Interface mutations in an antibody Fv directed at ribosomal protein YlxQ

The target is ribosomal protein YlxQ from an unclassified Candidatus Cloacimonadota bacterium: MGSEEKYSHIINLMQFARKAGKMVSGTDACLRDLRNNNLKLIIIAEDTSLKTVKRITDARNILESAVPIIRWGTQKELSSALGLPISGIFGIKDGQFAAKVLEYYSN

The starting Fv is: VH: EVQLVESGGGLVQPGGSLRLSCAASGFSLSDAIIHWVRQAPGKGLEWVASIIPLVGTTYYADSVKGRFTISADTSKNTAYLQMNSLRAEDTAVYYCARDLPRIVDGNYFAYWGQGTLVTVSS VL: DIQMTQSPSSLSASVGDRVTITCRASQSIDIYLAWYQQKPGKAPKLLIYSASSLQSGVPSRFSGSRSGTDFTLTISSLQPEDFATYYCQQSVTGEPIKITFGQGTKVEIK

Here is the predicted structure of the unmutated complex.
């Protein structure tokens, strides 16, 4: 069980990123933005299928990308909070948002 | 109860500067997106600037970019609008507003202050 | 940039009338549209967000709808407190925050 404060802050950051046009969702969209060097963080819901996780991790390895990946939340929780169709993969396109998410994630 | 209170308006000469304040209560600025919207006398609403205080990201309307700076001090729970190189067309009532929390499909101004008047006149 | 065109600029109506105000976007904005009410000397008040969602505390006689790039605010039975100016507002997602209002529609007592 994670901290209620940590959960709220990460959800708020993701919602703010969505409102600011700094978020993408879905495997194909995240792969495209990863290839184009547009991502600063990838968030993979903890219940995302291993096949889908492998697509992302394989792509990062092939591209030799340093973009961090965290495992956090569930597909339902994240998709609902973001007002999006069910997805297990989310990308943050802005370094300030990414740094703040990582700060709360690590605590 | 969410409240936003603007202050710092007044009379200023063209080319002058003025700093507006937006004191927030009933919520933390770290949990919000804050906007400035202005209304010239007898005219409609015009969005001016936005800030996401938690990360410091800012956005500006083209009409004020380079002249106005939005900022926030989360320790004082207060947002600011620094207005430089003021022009007659900047004369307006300036409102601060909070974006609707928890709704992510757009930016909507759910809570407003009562506004502060800025008059730019020689 | 997306322009929002409201019509009419003003209208006169009686208490009990059904009032319809429209707002047209210059390009697709999906459902990312809000309606505000403003009375003289007061700040605007959010009525409708996401084209058709009623804000908390707003009477159910207010409703919003969308057809393509045309958006409608309807007041089913006008009340004395509804005489005000109404604004639509778009908010584009997927880009930096950039916000545009319509020019307003003044609803006056007949």
């Amino acid at each position: 069980m994670g901290s209620e404060e940590k959960y709220s802050h990460i959800i708020n950051l993701m919602q703010f990123a969505r409102k600011a046009g700094k978020m993408v969702s879905g495997t194909d969209a995240c792969l495209r933005d990863l290839r184009n060097n547009n991502l600063k963080l990838i968030i993979i819901a903890e219940d995302t299928s291993l096949k889908t996780v492998k697509r992302i991790t394989d792509a990062r390895n092939i591209l030799e990308s340093a973009v961090p990946i965290i495992r956090w939340g569930t597909q339902k929780e994240l998709s609902s909070a973001l007002g999006l169709p069910i997805s297990g993969i989310f990308g943050i396109k802005d370094g300030q948002f990414a740094a703040k998410v990582l700060e709360y994630y690590s605590n | 109860e969410v409240q936003l209170v603007e202050s710092g308006g007044g009379l200023v000469q063209p080319g002058g500067s003025l700093r507006l304040s937006c004191a927030a209560s009933g919520f933390s600025l770290s949990d919000a997106i804050i906007h400035w919207v202005r209304q010239a006398p007898g005219k409609g609403l015009e969005w001016v600037a936005s800030i996401i205080p938690l990360v410091g990201t800012t956005y500006y309307a083209d009409s004020v970019k380079g002249r106005f700076t939005i900022s926030a001090d989360t320790s004082k729970n207060t947002a600011y609008l620094q207005m430089n190189s003021l022009r007659a067309e900047d004369t307006a009532v300036y409102y601060c507003a909070r974006d609707l929390p928890r709704i992510v499909d757009g930016n909507y101004f759910a809570y407003w202050g009562q506004g502060t008047l800025v008059t730019v006149s020689s | 940039d997306i322009q929002m065109t409201q019509s009419p600029s003003s209208l006169s109506a009686s208490v009990g009338d059904r009032v319809t105000i429209t707002c047209r976007a210059s390009q697709s904005i999906d459902i990312y549209l809000a309606w505000y009410q403003q009375k003289p000397g007061k700040a605007p008040k959010l009525l409708i967000y996401s084209a058709s969602s009623l804000q908390s505390g707003v009477p159910s006689r207010f409703s919003g709808s969308r057809s393509g790039t045309d958006f409608t605010l309807t007041i089913s039975s006008l009340q004395p407190e509804d005489f005000a100016t109404y604004y639509c507002q778009q908010s584009v997602t997927g880009e930096p925050i950039k916000i545009t209002f319509g020019q307003g529609t003044k609803v006056e007592i007949k």

Binder residues carry the prefix H: (heavy chain) or L: (light chain) and are numbered sequentially along each chain. Target residues have no prefix. All structures and mutation effects come from computational prediction, and none is measured.

The site is largely helical, with hydrophobic L13, F16, A20 and F97 alongside basic R18 and K19. In the starting model, H:I52, H:L54 and H:V55 of CDR-H2 cover much of the hydrophobic surface. In CDR-H3, H:D99 forms a salt bridge with K19, and H:V104 lies against Q15, R18 and L82.

Round 1. Introducing H:T57→V/L:T93→I improves predicted binding. In CDR-H2, H:T57 only grazes Q96 and F97, whereas valine, with a methyl replacing the hydroxyl, rests on both. In CDR-L3, L:I93 reaches R18, where threonine has no stable contact. H:G106 and H:N107 gain hydrogen bonds to K19, and H:Y59 meets K22. Added nonpolar packing at either mutated position may explain the gain. Both mutations enter the working design.

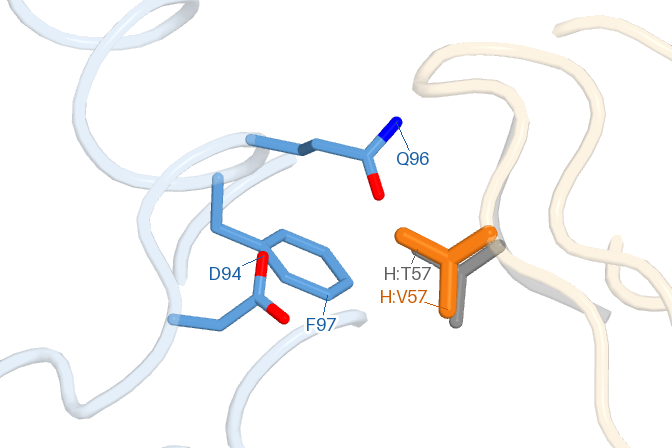
H:T57→V near D94, Q96 and F97, with the old side chain gray, the new one orange and target residues blue. The close-ups each come from a single predicted structure, whose polar contacts are dashed; only those that persist from model to model count as bonds in the text.

Round 2. Modelling places H:A32→L/H:I33→F below the working design. In CDR-H1, H:32 remains marginal to F16, while H:F33 keeps the isoleucine's contacts with F16 and K19 and adds A20. H:I52 loses F16, suggesting that the extra bulk displaces a useful neighbor.

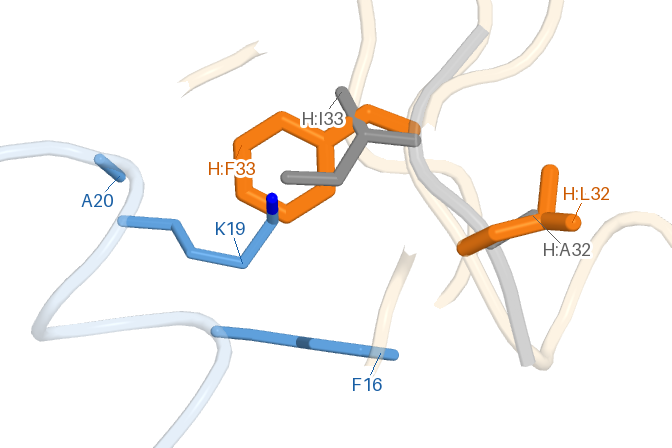
H:A32→L/H:I33→F with F16, K19 and A20.

Round 3. If tested, H:D31→Q/H:L100→D/L:S53→K is expected to come out ahead of the working design. H:L100, by now only brushing K19, becomes an aspartate with a backbone hydrogen bond to it. H:P101 gains F16, while H:Y59 loses K22. H:31 stays peripheral and L:53 makes no lasting contact. An acidic loop plausibly suits this basic patch, although no mutation is isolated. All three are carried forward.

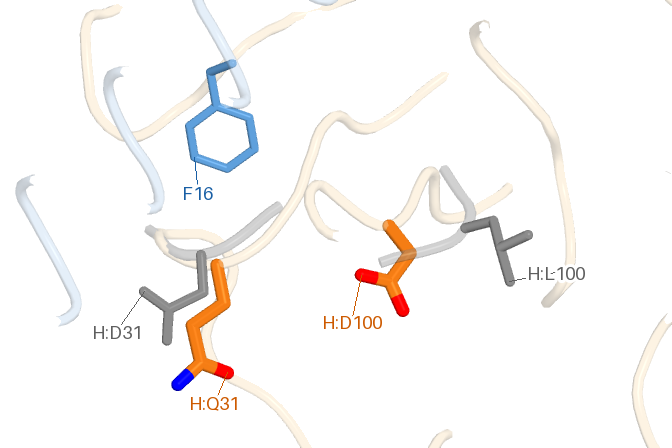
H:D31→Q/H:L100→D with F16, the old binder superposed on the new pose.

Round 4. With H:Q31→Y/L:I93→L, predicted affinity worsens. Tyrosine reaches N12, where glutamine only skims F16, and L:L93 keeps R18 while adding K19. These added contacts do not explain the decline.

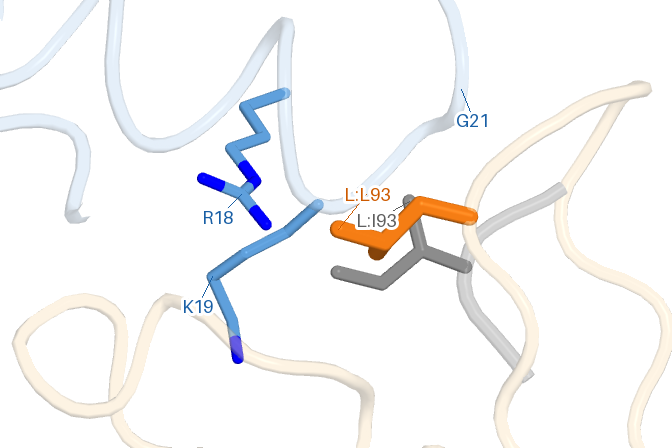
L:I93→L with R18, K19 and G21.

Round 5. The H:V55→D/H:D99→Q/H:I103→Q variant is predicted to engage the target far less strongly than the working design, and no reliable pose emerges. Beforehand, H:V55 rests on Q96, F97 and K100, H:D99 pairs with K19, and H:I103 makes a backbone hydrogen bond to K19. Placing a charge beside F97 and removing the salt bridge are both plausible costs.

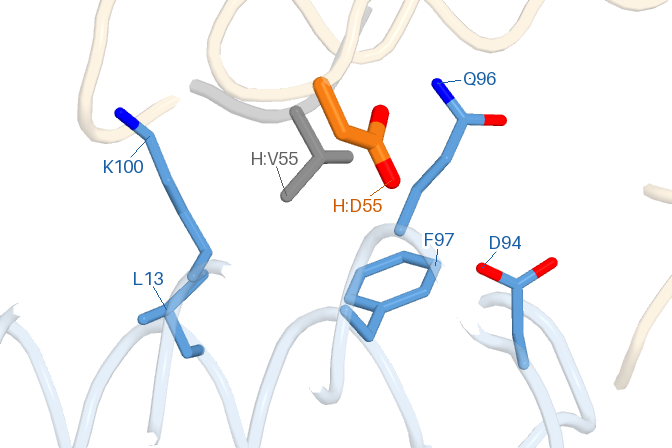
H:V55→D superposed on the earlier pose, with L13, D94, Q96, F97 and K100.

Round 6. Introducing H:L54→M/H:G56→F/H:D100→H brings a decline in predicted binding. Methionine extends the leucine's contacts with L13 and F16 to H9 and Y104, H:56 still hardly meets Q96, and H:100 keeps its backbone bond. However, H:P101 loses F16, H:V104 loses its packing against R18, and H:G106 loses its bond to K19. A loosened CDR-H3 may outweigh the longer reach.

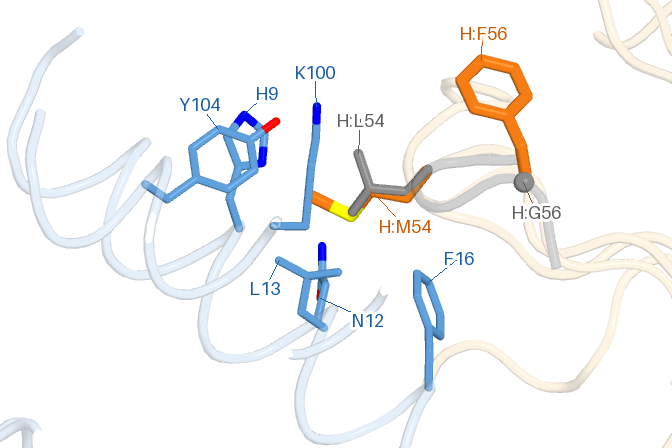
H:L54→M/H:G56→F with H9, L13, F16 and Y104.

Round 7. Modelling places H:V55→L/H:D100→N far below the working design. Leucine keeps F97 and K100 but trades Q96 for L13, and asparagine loses the backbone bond to K19. Either the altered shape or the lost charge could matter, conservative as both mutations look.

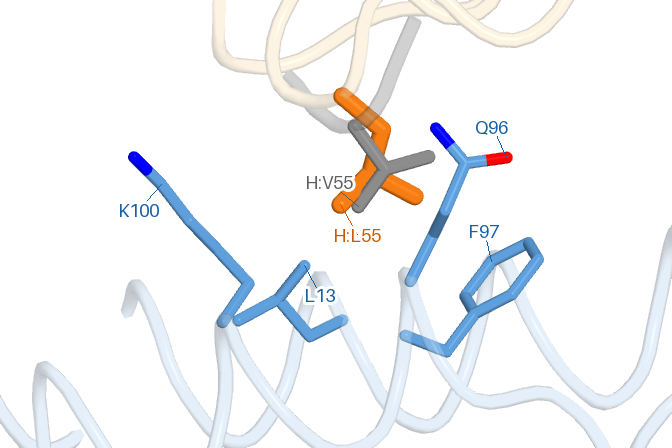
H:V55→L with L13, Q96, F97 and K100.

Round 8. H:I52→L/H:L54→Y/H:D100→G is expected to finish far behind the working design. The original residues cover L13, F16 and F97 and hydrogen-bond to K19, whereas the variant cannot be placed with confidence. Poorer CDR-H2 fit and a more flexible CDR-H3 are possible causes.

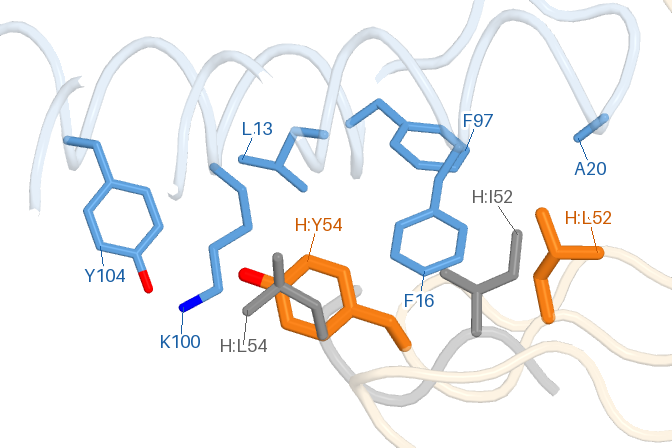
H:I52→L/H:L54→Y with L13, F16, A20 and F97.

Round 9. With H:P101→V/L:I93→R, computed affinity worsens sharply. Valine keeps F16 and adds Q15, but lacks proline's backbone constraint. L:R93 still lies against R18, now bringing two positive charges together, and H:V104 loses its backbone bond to R18. Repulsion and loop relaxation may both contribute.

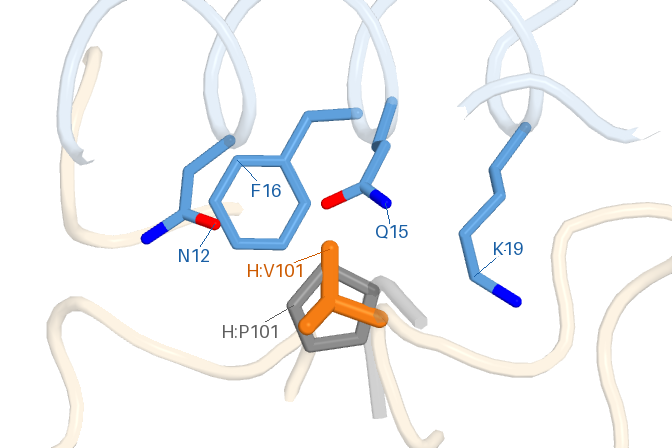
H:P101→V with N12, Q15, F16 and K19.

Round 10. The H:G56→H/H:D100→P variant is modelled as binding much more weakly than the working design. H:56 stays at the fringe of Q96, and H:100 retains its backbone bond to K19, but the bond from H:V104 to R18 disappears. Proline removes a negative charge and may also distort the loop.

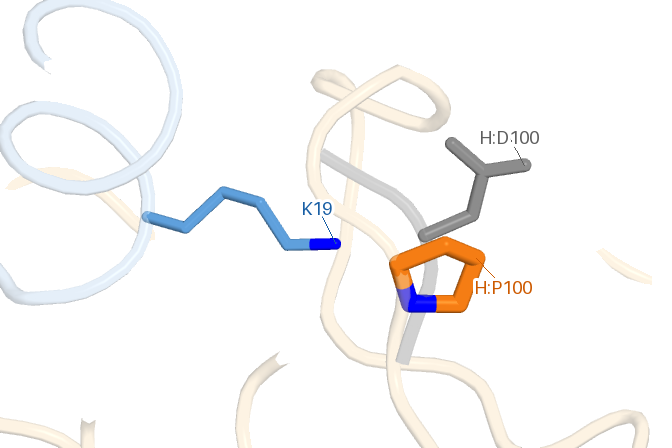
H:D100→P with K19.

Round 11. Introducing H:L54→E/H:G106→V gives a large drop in predicted binding. Glutamate keeps L13, reaches K100 and hydrogen-bonds to Y104, but leaves F16. H:106 retains its bond to K19, while H:V104 loses its bond to R18. The polar gain may not repay the lost packing, and valine may strain a loop suited to glycine.

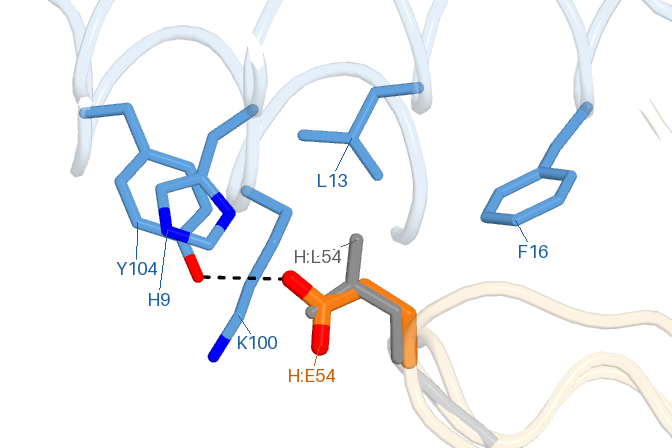
H:L54→E with L13, F16, K100 and Y104.

Round 12. Modelling ranks H:V57→F/H:R102→Y below the working design. Phenylalanine adds D94 to the valine's contacts with Q96 and F97, but H:I52 loses F97. H:102 scarcely meets Q15 in either form. As in round 2, a larger ring appears to crowd H:I52.

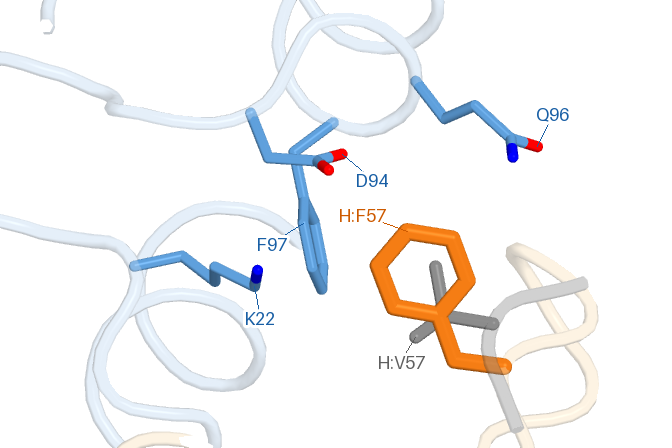
H:V57→F with K22, D94, Q96 and F97.

Round 13. If tested, H:L54→Y/H:V55→L/L:I93→D is expected to trail the working design by a wide margin. The replaced side chains lie against the hydrophobic patch and R18, and the variant has no dependable pose. Aspartate could in principle pair with R18, but any benefit fails to rescue this combination.

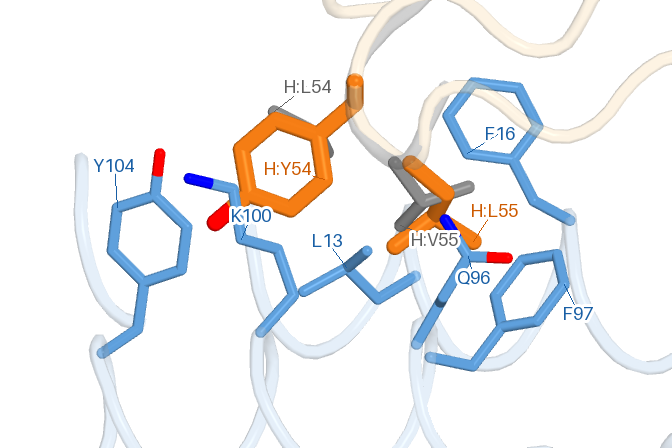
H:L54→Y/H:V55→L superposed on the earlier pose, with L13, F16, Q96, F97 and K100.

Round 14. With H:L54→F/H:P101→I/H:V104→P, predicted affinity falls steeply. H:F54 adds H9 and Y104, and H:I101 adds N12, each keeping its old partners. H:P104 retains L82 and gains G83, but gives up Q15 and R18. Proline has no amide hydrogen to donate, which may explain the missing backbone bond to R18.

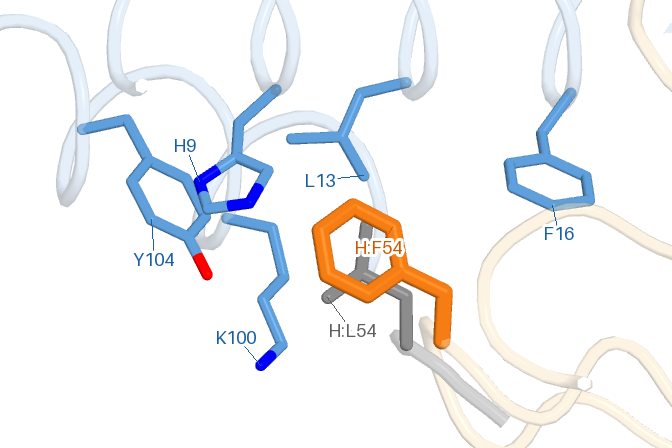
H:L54→F with H9, L13, F16 and Y104.

Round 15. The H:A32→I/H:I33→N/H:V104→A variant is predicted to engage far more weakly than the working design, and its placement is uncertain. H:A32 is peripheral, but H:I33 covers F16 and K19, and H:V104 covers Q15, R18 and L82. Making one polar and shortening the other probably sacrifices packing.

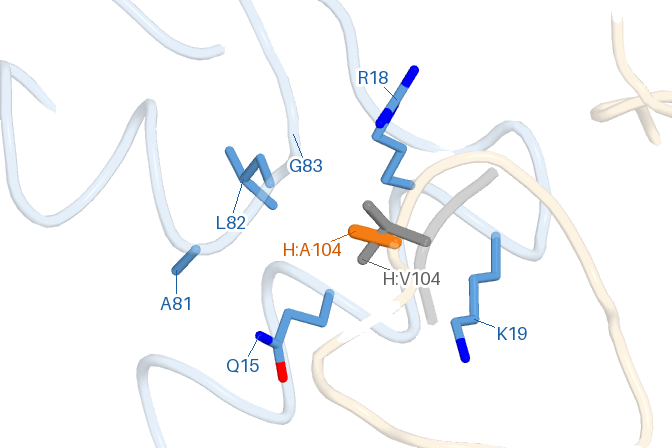
H:V104→A with Q15, R18, K19 and L82.

Round 16. Introducing H:I33→L/H:Y59→K lowers predicted binding. The Fv adopts a different pose: H:33 leaves F16 and K19 for D58 and I62, and H:59, previously skirting A20 and K22, forms a salt bridge with E64. These contacts say little about fit at the original site.

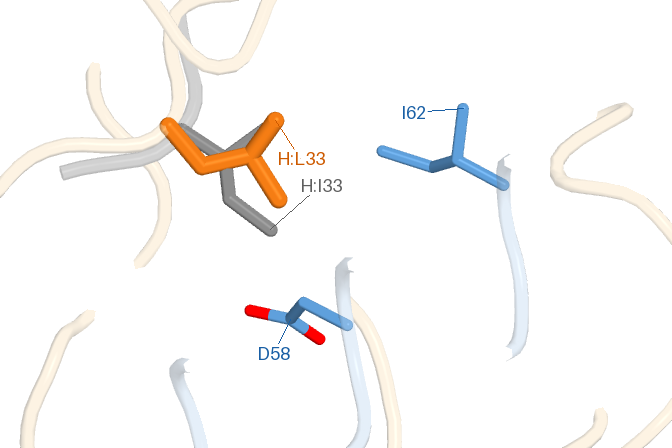
H:I33→L with D58 and I62, the old binder superposed on the new pose.

Round 17. Modelling puts H:I33→E/H:L54→I/H:G56→A below the working design. H:I54 adds K100 and Y104 to L13 and F16, and H:56 remains marginal. H:E33 keeps F16 but loses K19 instead of pairing with it, and H:G106 and H:N107 lose their hydrogen bonds to K19. Disruption around this lysine is a likely cost.

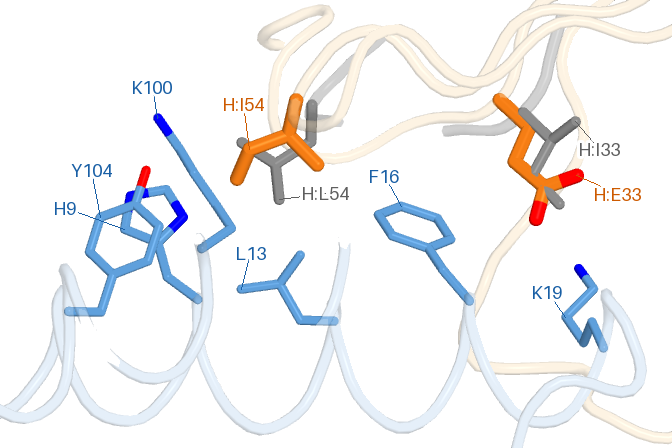
H:I33→E/H:L54→I with L13, F16, K19, K100 and Y104.

The best design is the working design from round 3, which carries H:D31→Q/H:T57→V/H:L100→D/L:S53→K/L:T93→I. Its predicted binding is far better than that of the starting Fv, and its interface is modelled with moderate confidence. Its sequence is: VH: EVQLVESGGGLVQPGGSLRLSCAASGFSLSQAIIHWVRQAPGKGLEWVASIIPLVGVTYYADSVKGRFTISADTSKNTAYLQMNSLRAEDTAVYYCARDDPRIVDGNYFAYWGQGTLVTVSS VL: DIQMTQSPSSLSASVGDRVTITCRASQSIDIYLAWYQQKPGKAPKLLIYSASKLQSGVPSRFSGSRSGTDFTLTISSLQPEDFATYYCQQSVIGEPIKITFGQGTKVEIK

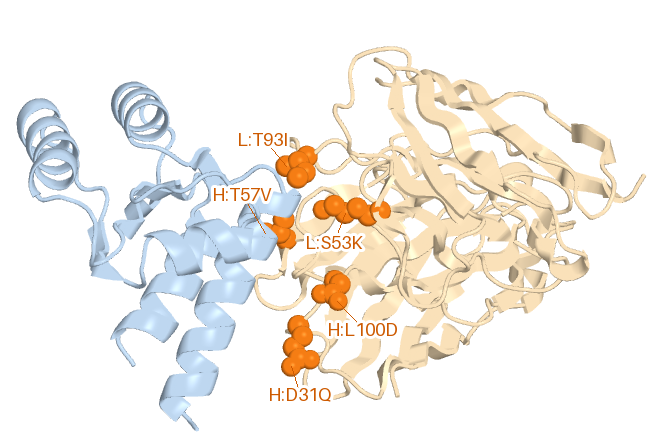
The final complex, with the target pale blue, the binder pale orange and side chains that differ from the start as orange spheres.

The predictions favor moderately sized aliphatic side chains over L13, F16 and F97: isoleucine at H:33 and H:52, leucine at H:54, and valine at H:55 and H:57, supported by H:P101 on F16 and L:I97 on A20. Around the basic residues, they favor acidic partners and a preserved CDR-H3 backbone. K19 takes a salt bridge from H:D99 and hydrogen bonds from H:D100, H:I103, H:G106 and H:N107. R18 pairs with H:D105 and lies against nonpolar H:V104 and L:I93, while K22 pairs with L:E95.

The models disfavor aromatic bulk or charge at the aliphatic positions, a positive charge beside R18, and replacement of H:D100, H:P101, H:V104 or H:G106. Because every round combines mutations, these individual preferences remain inferences. Extra contacts at the rim generally fail to improve predicted binding when the contacts with F16, F97, R18 or K19 weaken.